# Mutating a minibinder against an Aspergillus Nuf2 protein

The target is the Nuf2 DHR10-like domain-containing protein from Aspergillus.

Target sequence: MRRVSILQAELDSTQALVQVTCAERDDLRNLLEKKQAEFRAEDQEAAEEMKKLLAELTAQENTDDPEAVQKSAVELTRQVAAQIEKNLERLAKRAEYIHQQNEHIKFLQERIRQAEEDTDEGISKERELELQKVIDAQARELALMSSSWYELQSRLQNNNISMSRYRHGSLADAQKGWLARQRNVVAGR

Starting binder: SIISLAIALMEAAEKTINKGSDDAKDILKELIDAAEEMKKVSPDPEDNKDLEELLERLKKKLKEI

Predicted structure:
Amino acid sequence: MRRVSILQAELDSTQALVQVTCAERDDLRNLLEKKQAEFRAEDQEAAEEMKKLLAELTAQENTDDPEAVQKSAVELTRQVAAQIEKNLERLAKRAEYIHQQNEHIKFLQERIRQAEEDTDEGISKERELELQKVIDAQARELALMSSSWYELQSRLQNNNISMSRYRHGSLADAQKGWLARQRNVVAGR
Amino acid sequence: SIISLAIALMEAAEKTINKGSDDAKDILKELIDAAEEMKKVSPDPEDNKDLEELLERLKKKLKEI
Repeated sequence: MRRVSILQAELDSTQALVQVTCAERDDLRNLLEKKQAEFRAEDQEAAEEMKKLLAELTAQENTDDPEAVQKSAVELTRQVAAQIEKNLERLAKRAEYIHQQNEHIKFLQERIRQAEEDTDEGISKERELELQKVIDAQARELALMSSSWYELQSRLQNNNISMSRYRHGSLADAQKGWLARQRNVVAGR
Repeated sequence: SIISLAIALMEAAEKTINKGSDDAKDILKELIDAAEEMKKVSPDPEDNKDLEELLERLKKKLKEI
């Protein structure tokens, strides 16, 4: 009787850890959807700003008066340089966010790995595989959201000094049915 | 992509720079710095090739000034 109560308490603790981890996954999914929309809006804004400058520069090429064009061209070229710096600042902020999310995924993966080690035979191999599929899907979703930025993040970590000029202102096993339900709520990755 | 568009924008800006302007050196240096930083972080080999060609043209124009 005492051994059964101890084993039941250990199982309950492991199930609670899985529930907390799945809640964190759901919160991360909601945050990623919001950030994805923000990143798309930032990219669209940057593209529109650059297209306006490109159209203005193209219009300068059609002007026949070189002296009148010279003053306007200098000012437009300064605006181009400022726009590029602004875009690099946006890239650096995005890379920092992606780094933080990857660290959060790494933390969740370690917590799940630990829960699997702390659980003896309470978690089936099928549930372990389902939980790993959820983690892999979240990691893939982050990678797709930031496919070109994922490579940039790795380069930023390896080339801290070059990007710091621009940044200076210039993110327990598991009940298989419960985990599968939580995974189906997560949109991919 | 944002990087491709930025390359096209810098190419257009390079064409408009008058070599005799007092500001041309400073602007060329700023564009060179930006292109070098973009090259360091760009993941696409085609964009990197375009950045190298752009950098060569910018540096040549800076020497002519």

All structures and binding changes here were predicted by a computational model, not measured.

## Trial 1: L9A and E37K

In the prediction, L9A with E37K seemed to hurt binding. L9, on the binder's first helix, had nestled against the target's M50, L53, L54 and V80, while E37, on the second, only grazed target L88. The variant could not be placed reliably on the target. Alanine probably left that hydrophobic patch poorly covered, though neither mutation was tested alone. The starting design remained the reference.

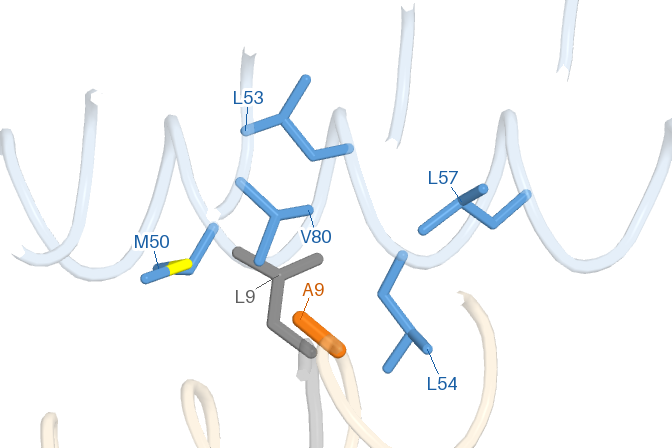
L9A beside target M50, L53, L54, L57 and V80, with the old side chain gray, the new one orange and target residues blue. Here and below, any dashes link polar atoms that lie close in one sampled model; the text goes by what most predictions agree on, which may be fewer bonds.

## Trial 2: A8R and D26E

Modeled together, A8R and D26E appeared to enhance binding. Binder position 8, on the first helix, brushed target L54 before and after, and position 26, on the second, had no consistent partner either way. These contacts do not explain the gain. Both mutations entered the reference.

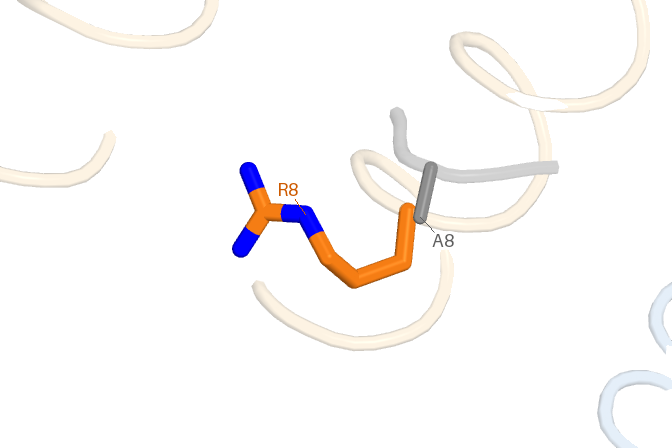
A8R, with no target residue near enough to draw.

## Trial 3: L5F and S21A

For L5F with S21A, the computed verdict was a large loss. The binder's first-helix L5 had rested against target A47, M50 and K51, whereas its loop residue S21 only skimmed target Q70. No dependable binding arrangement emerged. A rigid aromatic ring may fit poorly where leucine sat, although an effect of the loop mutation cannot be excluded. The reference stood.

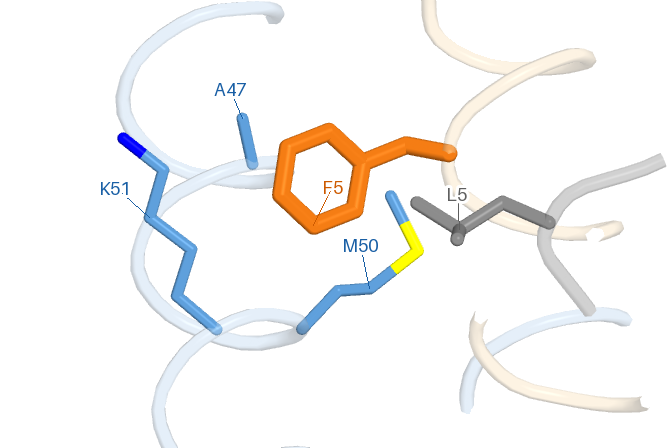
L5F with target A47, M50 and K51.

## Trial 4: L9M and S42A

With L9M and S42A, estimated affinity was far below the reference's. Binder S42, in a loop, had made only glancing contact with target R155, so suspicion falls on L9 in its hydrophobic patch. The variant's placement was uncertain, and it was dropped. Small alanine and flexible methionine had now both featured in losses, suggesting that leucine's size and branched shape matter here, though each came with a second mutation.

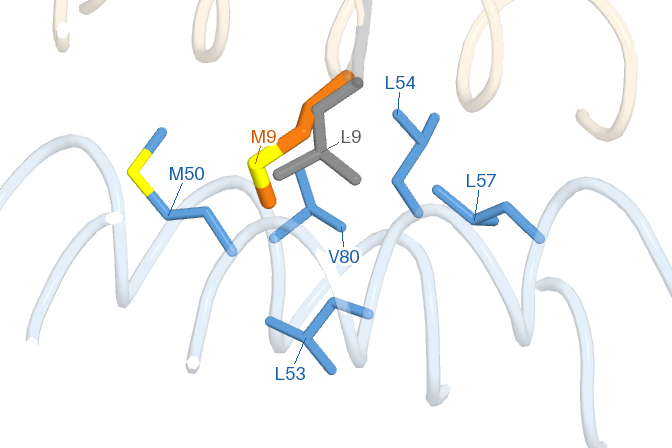
L9M among target M50, L53, L54, L57 and V80.

## Trial 5: N18Q and E37K

N18Q with E37K seemed to help predicted binding. In the binder's loop, Q18 stayed against target Q70 but lacked the backbone hydrogen bond N18 had made. Binder E37 had hardly reached the target, whereas K37 formed a salt bridge with target E85 and lay against L88.

Lysine plausibly suits this spot because it offers a positive tip to the glutamate and a hydrocarbon stem to the leucine. The gain belongs to the pair, however, and came despite binder D33 now sitting near the similarly negative E85. Both mutations were kept, which also points toward L9A as the problem in trial 1.

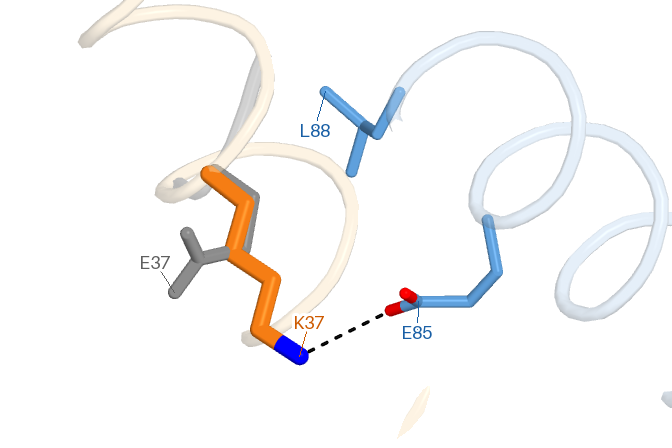
E37K with target E85 and L88, the old binder overlaid on the new pose.

## Trial 6: M10H and K37R

When M10H and K37R were modeled, they appeared to impair binding severely. The binder's first-helix M10 had leaned on target I84, and its K37 had engaged E85 and L88. The model found no trustworthy placement for the variant. Arginine preserves the positive charge, so polar histidine beside a hydrophobic isoleucine is the likelier culprit, but arginine's broader tip could also have mattered. Neither was kept.

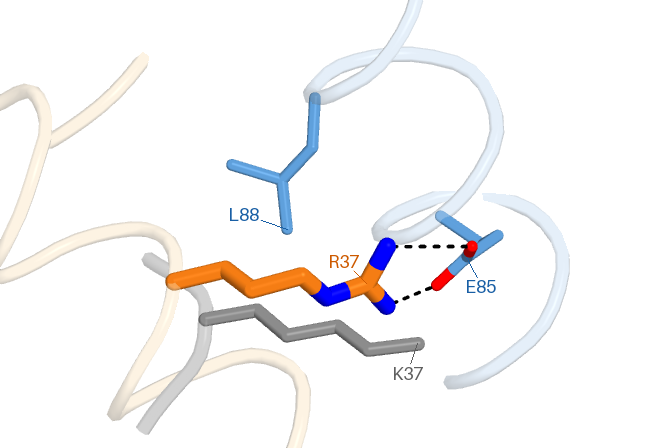
K37R beside target E85 and L88.

## Trial 7: A6Q

The computed verdict on A6Q was neutral. In the reference, the binder's first-helix A6 lightly touched target M50 and I84. Glutamine made fuller contact with both and hydrogen-bonded to target N87, while binder I2 lost contact with target A46. That loss, or the cost of partly burying a polar group, may have offset the additions. The reference kept alanine.

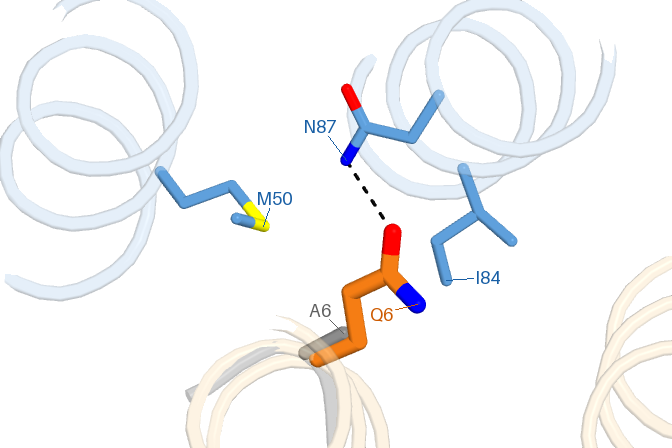
A6Q with target M50, I84 and N87.

## Trial 8: I2V and T16Y

The variant carrying I2V and T16Y had a much lower estimated affinity than the reference. At opposite ends of the binder's first helix, I2 had contacted target D43, A46, A47 and M50, and T16 had met target L57. Valine may have reached less far, or tyrosine may have crowded the interface. Without a reliable modeled complex, neither explanation could be checked. The reference was unchanged.

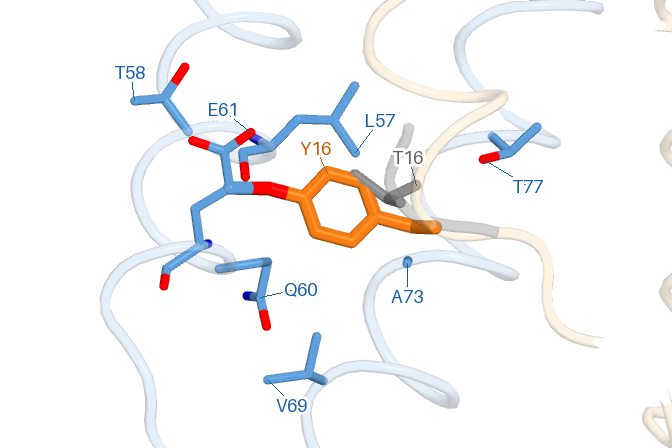
T16Y with surrounding target residues, including L57, Q60, A73 and T77.

## Trial 9: I3V and E11K

I3V with E11K seemed to hurt predicted binding badly. Neither first-helix residue had been in stable contact with the target, yet the variant could not be positioned with confidence. The contacts offer no explanation, though reversing a charge or trimming a side chain might have disturbed the binder itself. Both mutations were discarded.

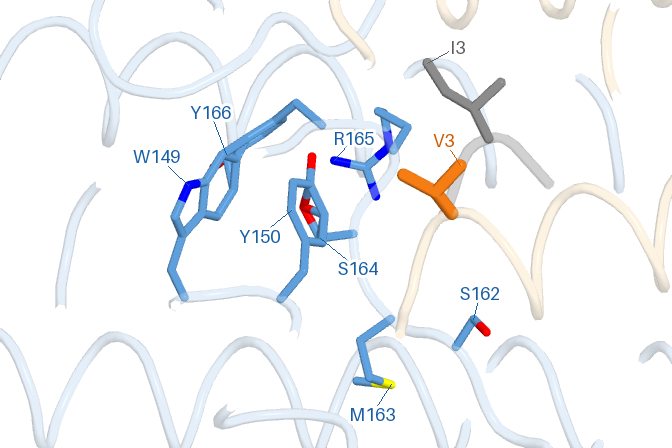
I3V with target W149, Y150 and the stretch from S162 to Y166.

## Trial 10: I27A

I27A was modeled alone and appeared to strengthen binding. On the binder's second helix, isoleucine had touched target V74 and T77, while alanine sat against T77 and R78. The binder shifted: its A13 reached target L57, and its K19 met target Q70 with a backbone hydrogen bond, although its I2 left target A46. Removing bulk may have let the helices settle together more comfortably. I27A joined the reference.

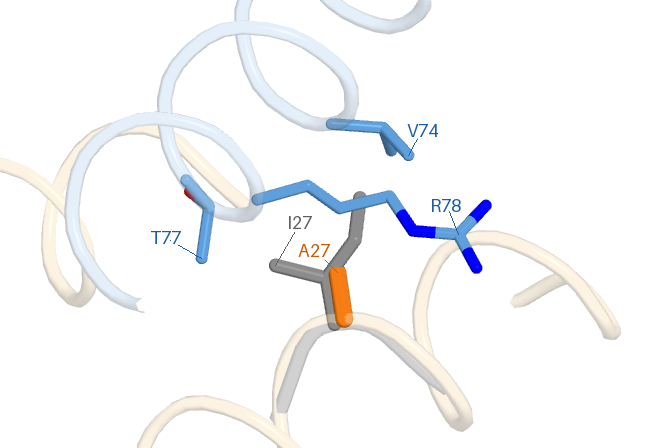
I27A with target V74, T77 and R78, the old binder superimposed on the new pose.

## Trial 11: K19S and E30S

For K19S with E30S, the predicted verdict was little change. Serine at binder loop position 19 preserved the contact and backbone hydrogen bond with target Q70, suggesting that lysine's side chain was dispensable. On the second helix, E30's salt bridge to target R78 gave way to a faint contact between S30 and target A81. The binder moved and its I17 picked up target V74, perhaps compensating. Neither mutation was adopted.

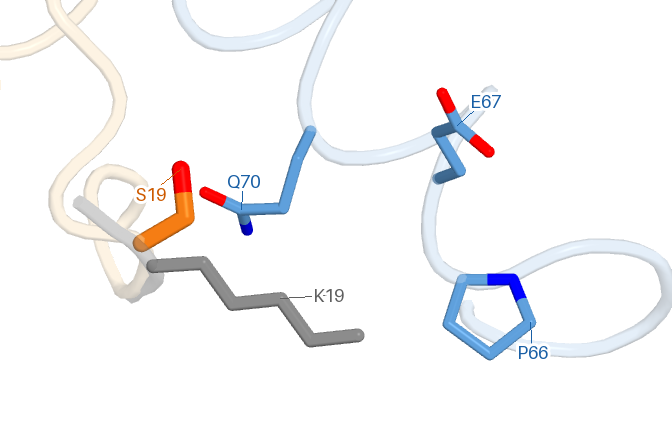
K19S near target P66, E67 and Q70.

## Trial 12: L5I and V41I

With L5I and V41I, estimated affinity stayed close to the reference's. Binder I5 retained target A47 and M50 but lost K51. On the second helix, V41 had only grazed target L88, while the larger I41 pressed against L88 and L91. As the binder shifted, its I2 traded target A47 and M50 for L91, and its M38 traded I84 for L88. Hydrophobic contact seemed merely redistributed, and the reference stood.

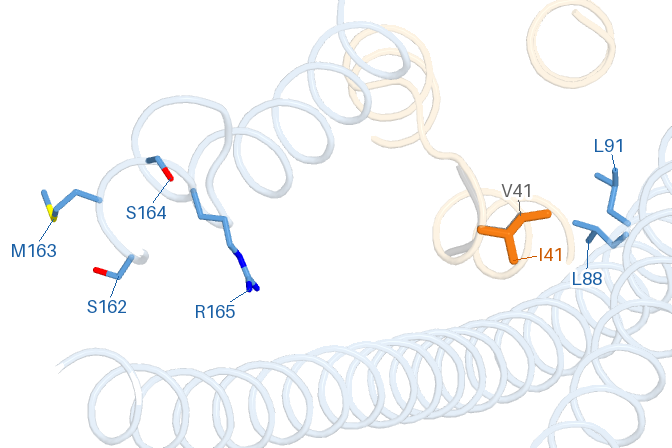
V41I with target L88, L91 and the stretch from S162 to R165.

## Trial 13: K63A

K63A seemed not to matter for predicted binding. Although the binder moved, neither lysine nor alanine at this third-helix position held a lasting target contact, which probably explains the indifference. The reference kept K63.

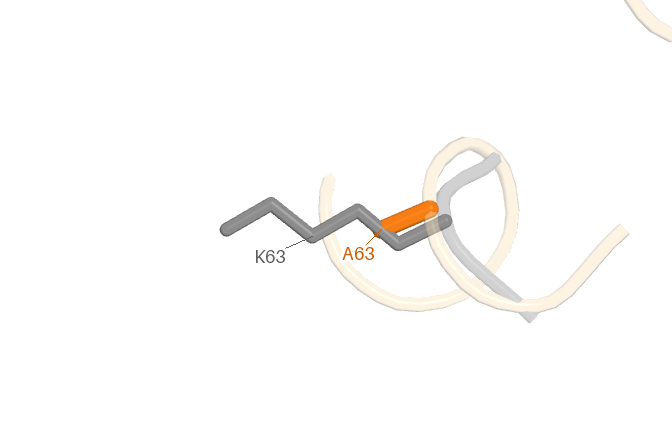
K63A, with no target residue close enough to show.

## Trial 14: K39M and D44E

Modeled as a pair, K39M and D44E appeared to leave binding about the same. Binder position 39, on the second helix, had no regular target partner before or after. In the following loop, D44's faint contact with target Y166 disappeared with glutamate. The binder shifted, but these positions apparently contributed little, and neither mutation was retained.

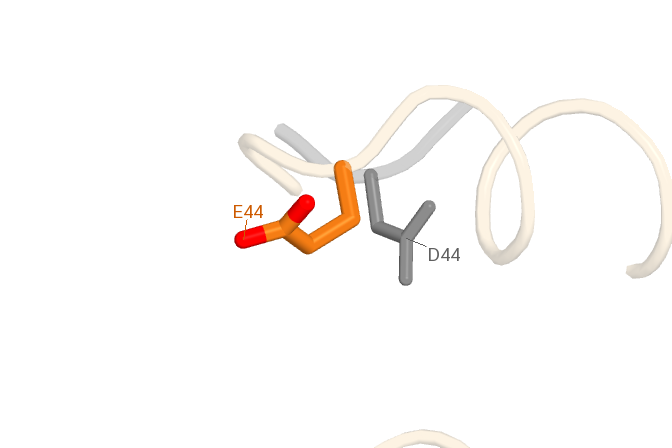
D44E, with no target residue within drawing distance.

## Trial 15: I2M

The computed verdict on I2M was neutral. At the start of the binder's first helix, methionine kept isoleucine's contacts with target D43, A47 and M50 and added A46 and W149 in a shifted arrangement. The cost of immobilizing a more flexible side chain may have canceled the benefit of its reach. The reference kept I2.

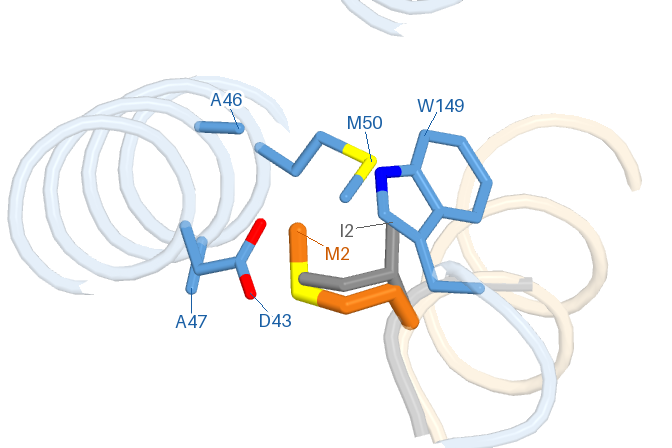
I2M with target D43, A46, A47, M50 and W149, the old binder overlaid on the new pose.

## The best design and what the target wants

The best design came from trial 10 and carried A8R, N18Q, D26E, I27A and E37K. It was predicted to bind far better than the start, with a confidently modeled interface.

Final binder: SIISLAIRLMEAAEKTIQKGSDDAKEALKELIDAAEKMKKVSPDPEDNKDLEELLERLKKKLKEI

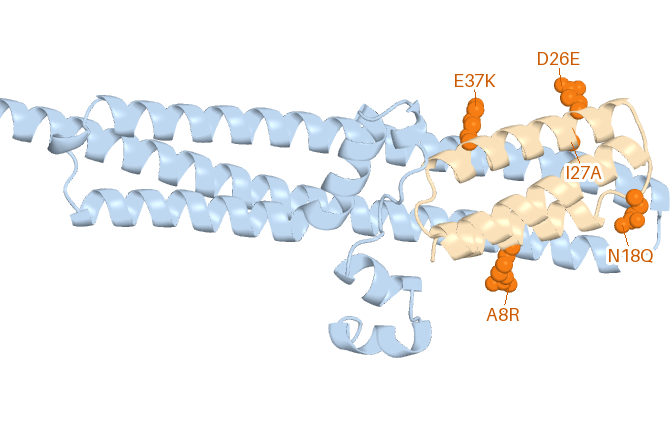
The final complex, with the target pale blue, the binder pale orange and side chains that differ from the start as orange spheres.

The predictions favor a hydrophobic face spanning the binder's first two helices. It places I2 and L5 near target A47 and M50, L9 against M50, L53, L54 and V80, and M10 and M38 against I84. Binder A12, A13 and T16 cover target L57, while binder L31 and A34 meet target A81.

They also favor a small side chain at binder position 27, opposite target T77 and R78, the only gain traced to a single mutation. Lysine at binder position 37 appears to suit target E85, and the binder's loop holds target Q70 through backbone hydrogen bonds at positions 18 and 19. Binder E26 and E30 face target R78, though E30's salt bridge seemed expendable.

The predictions argue against replacing binder L9, putting aromatic bulk at positions 5 or 16, making position 10 polar, or combining I3V with E11K, although all these warnings come from paired mutations. Extra contacts at binder positions 2 and 6 brought no clear predicted benefit, so the fit of a side chain seems to count for more here than its reach.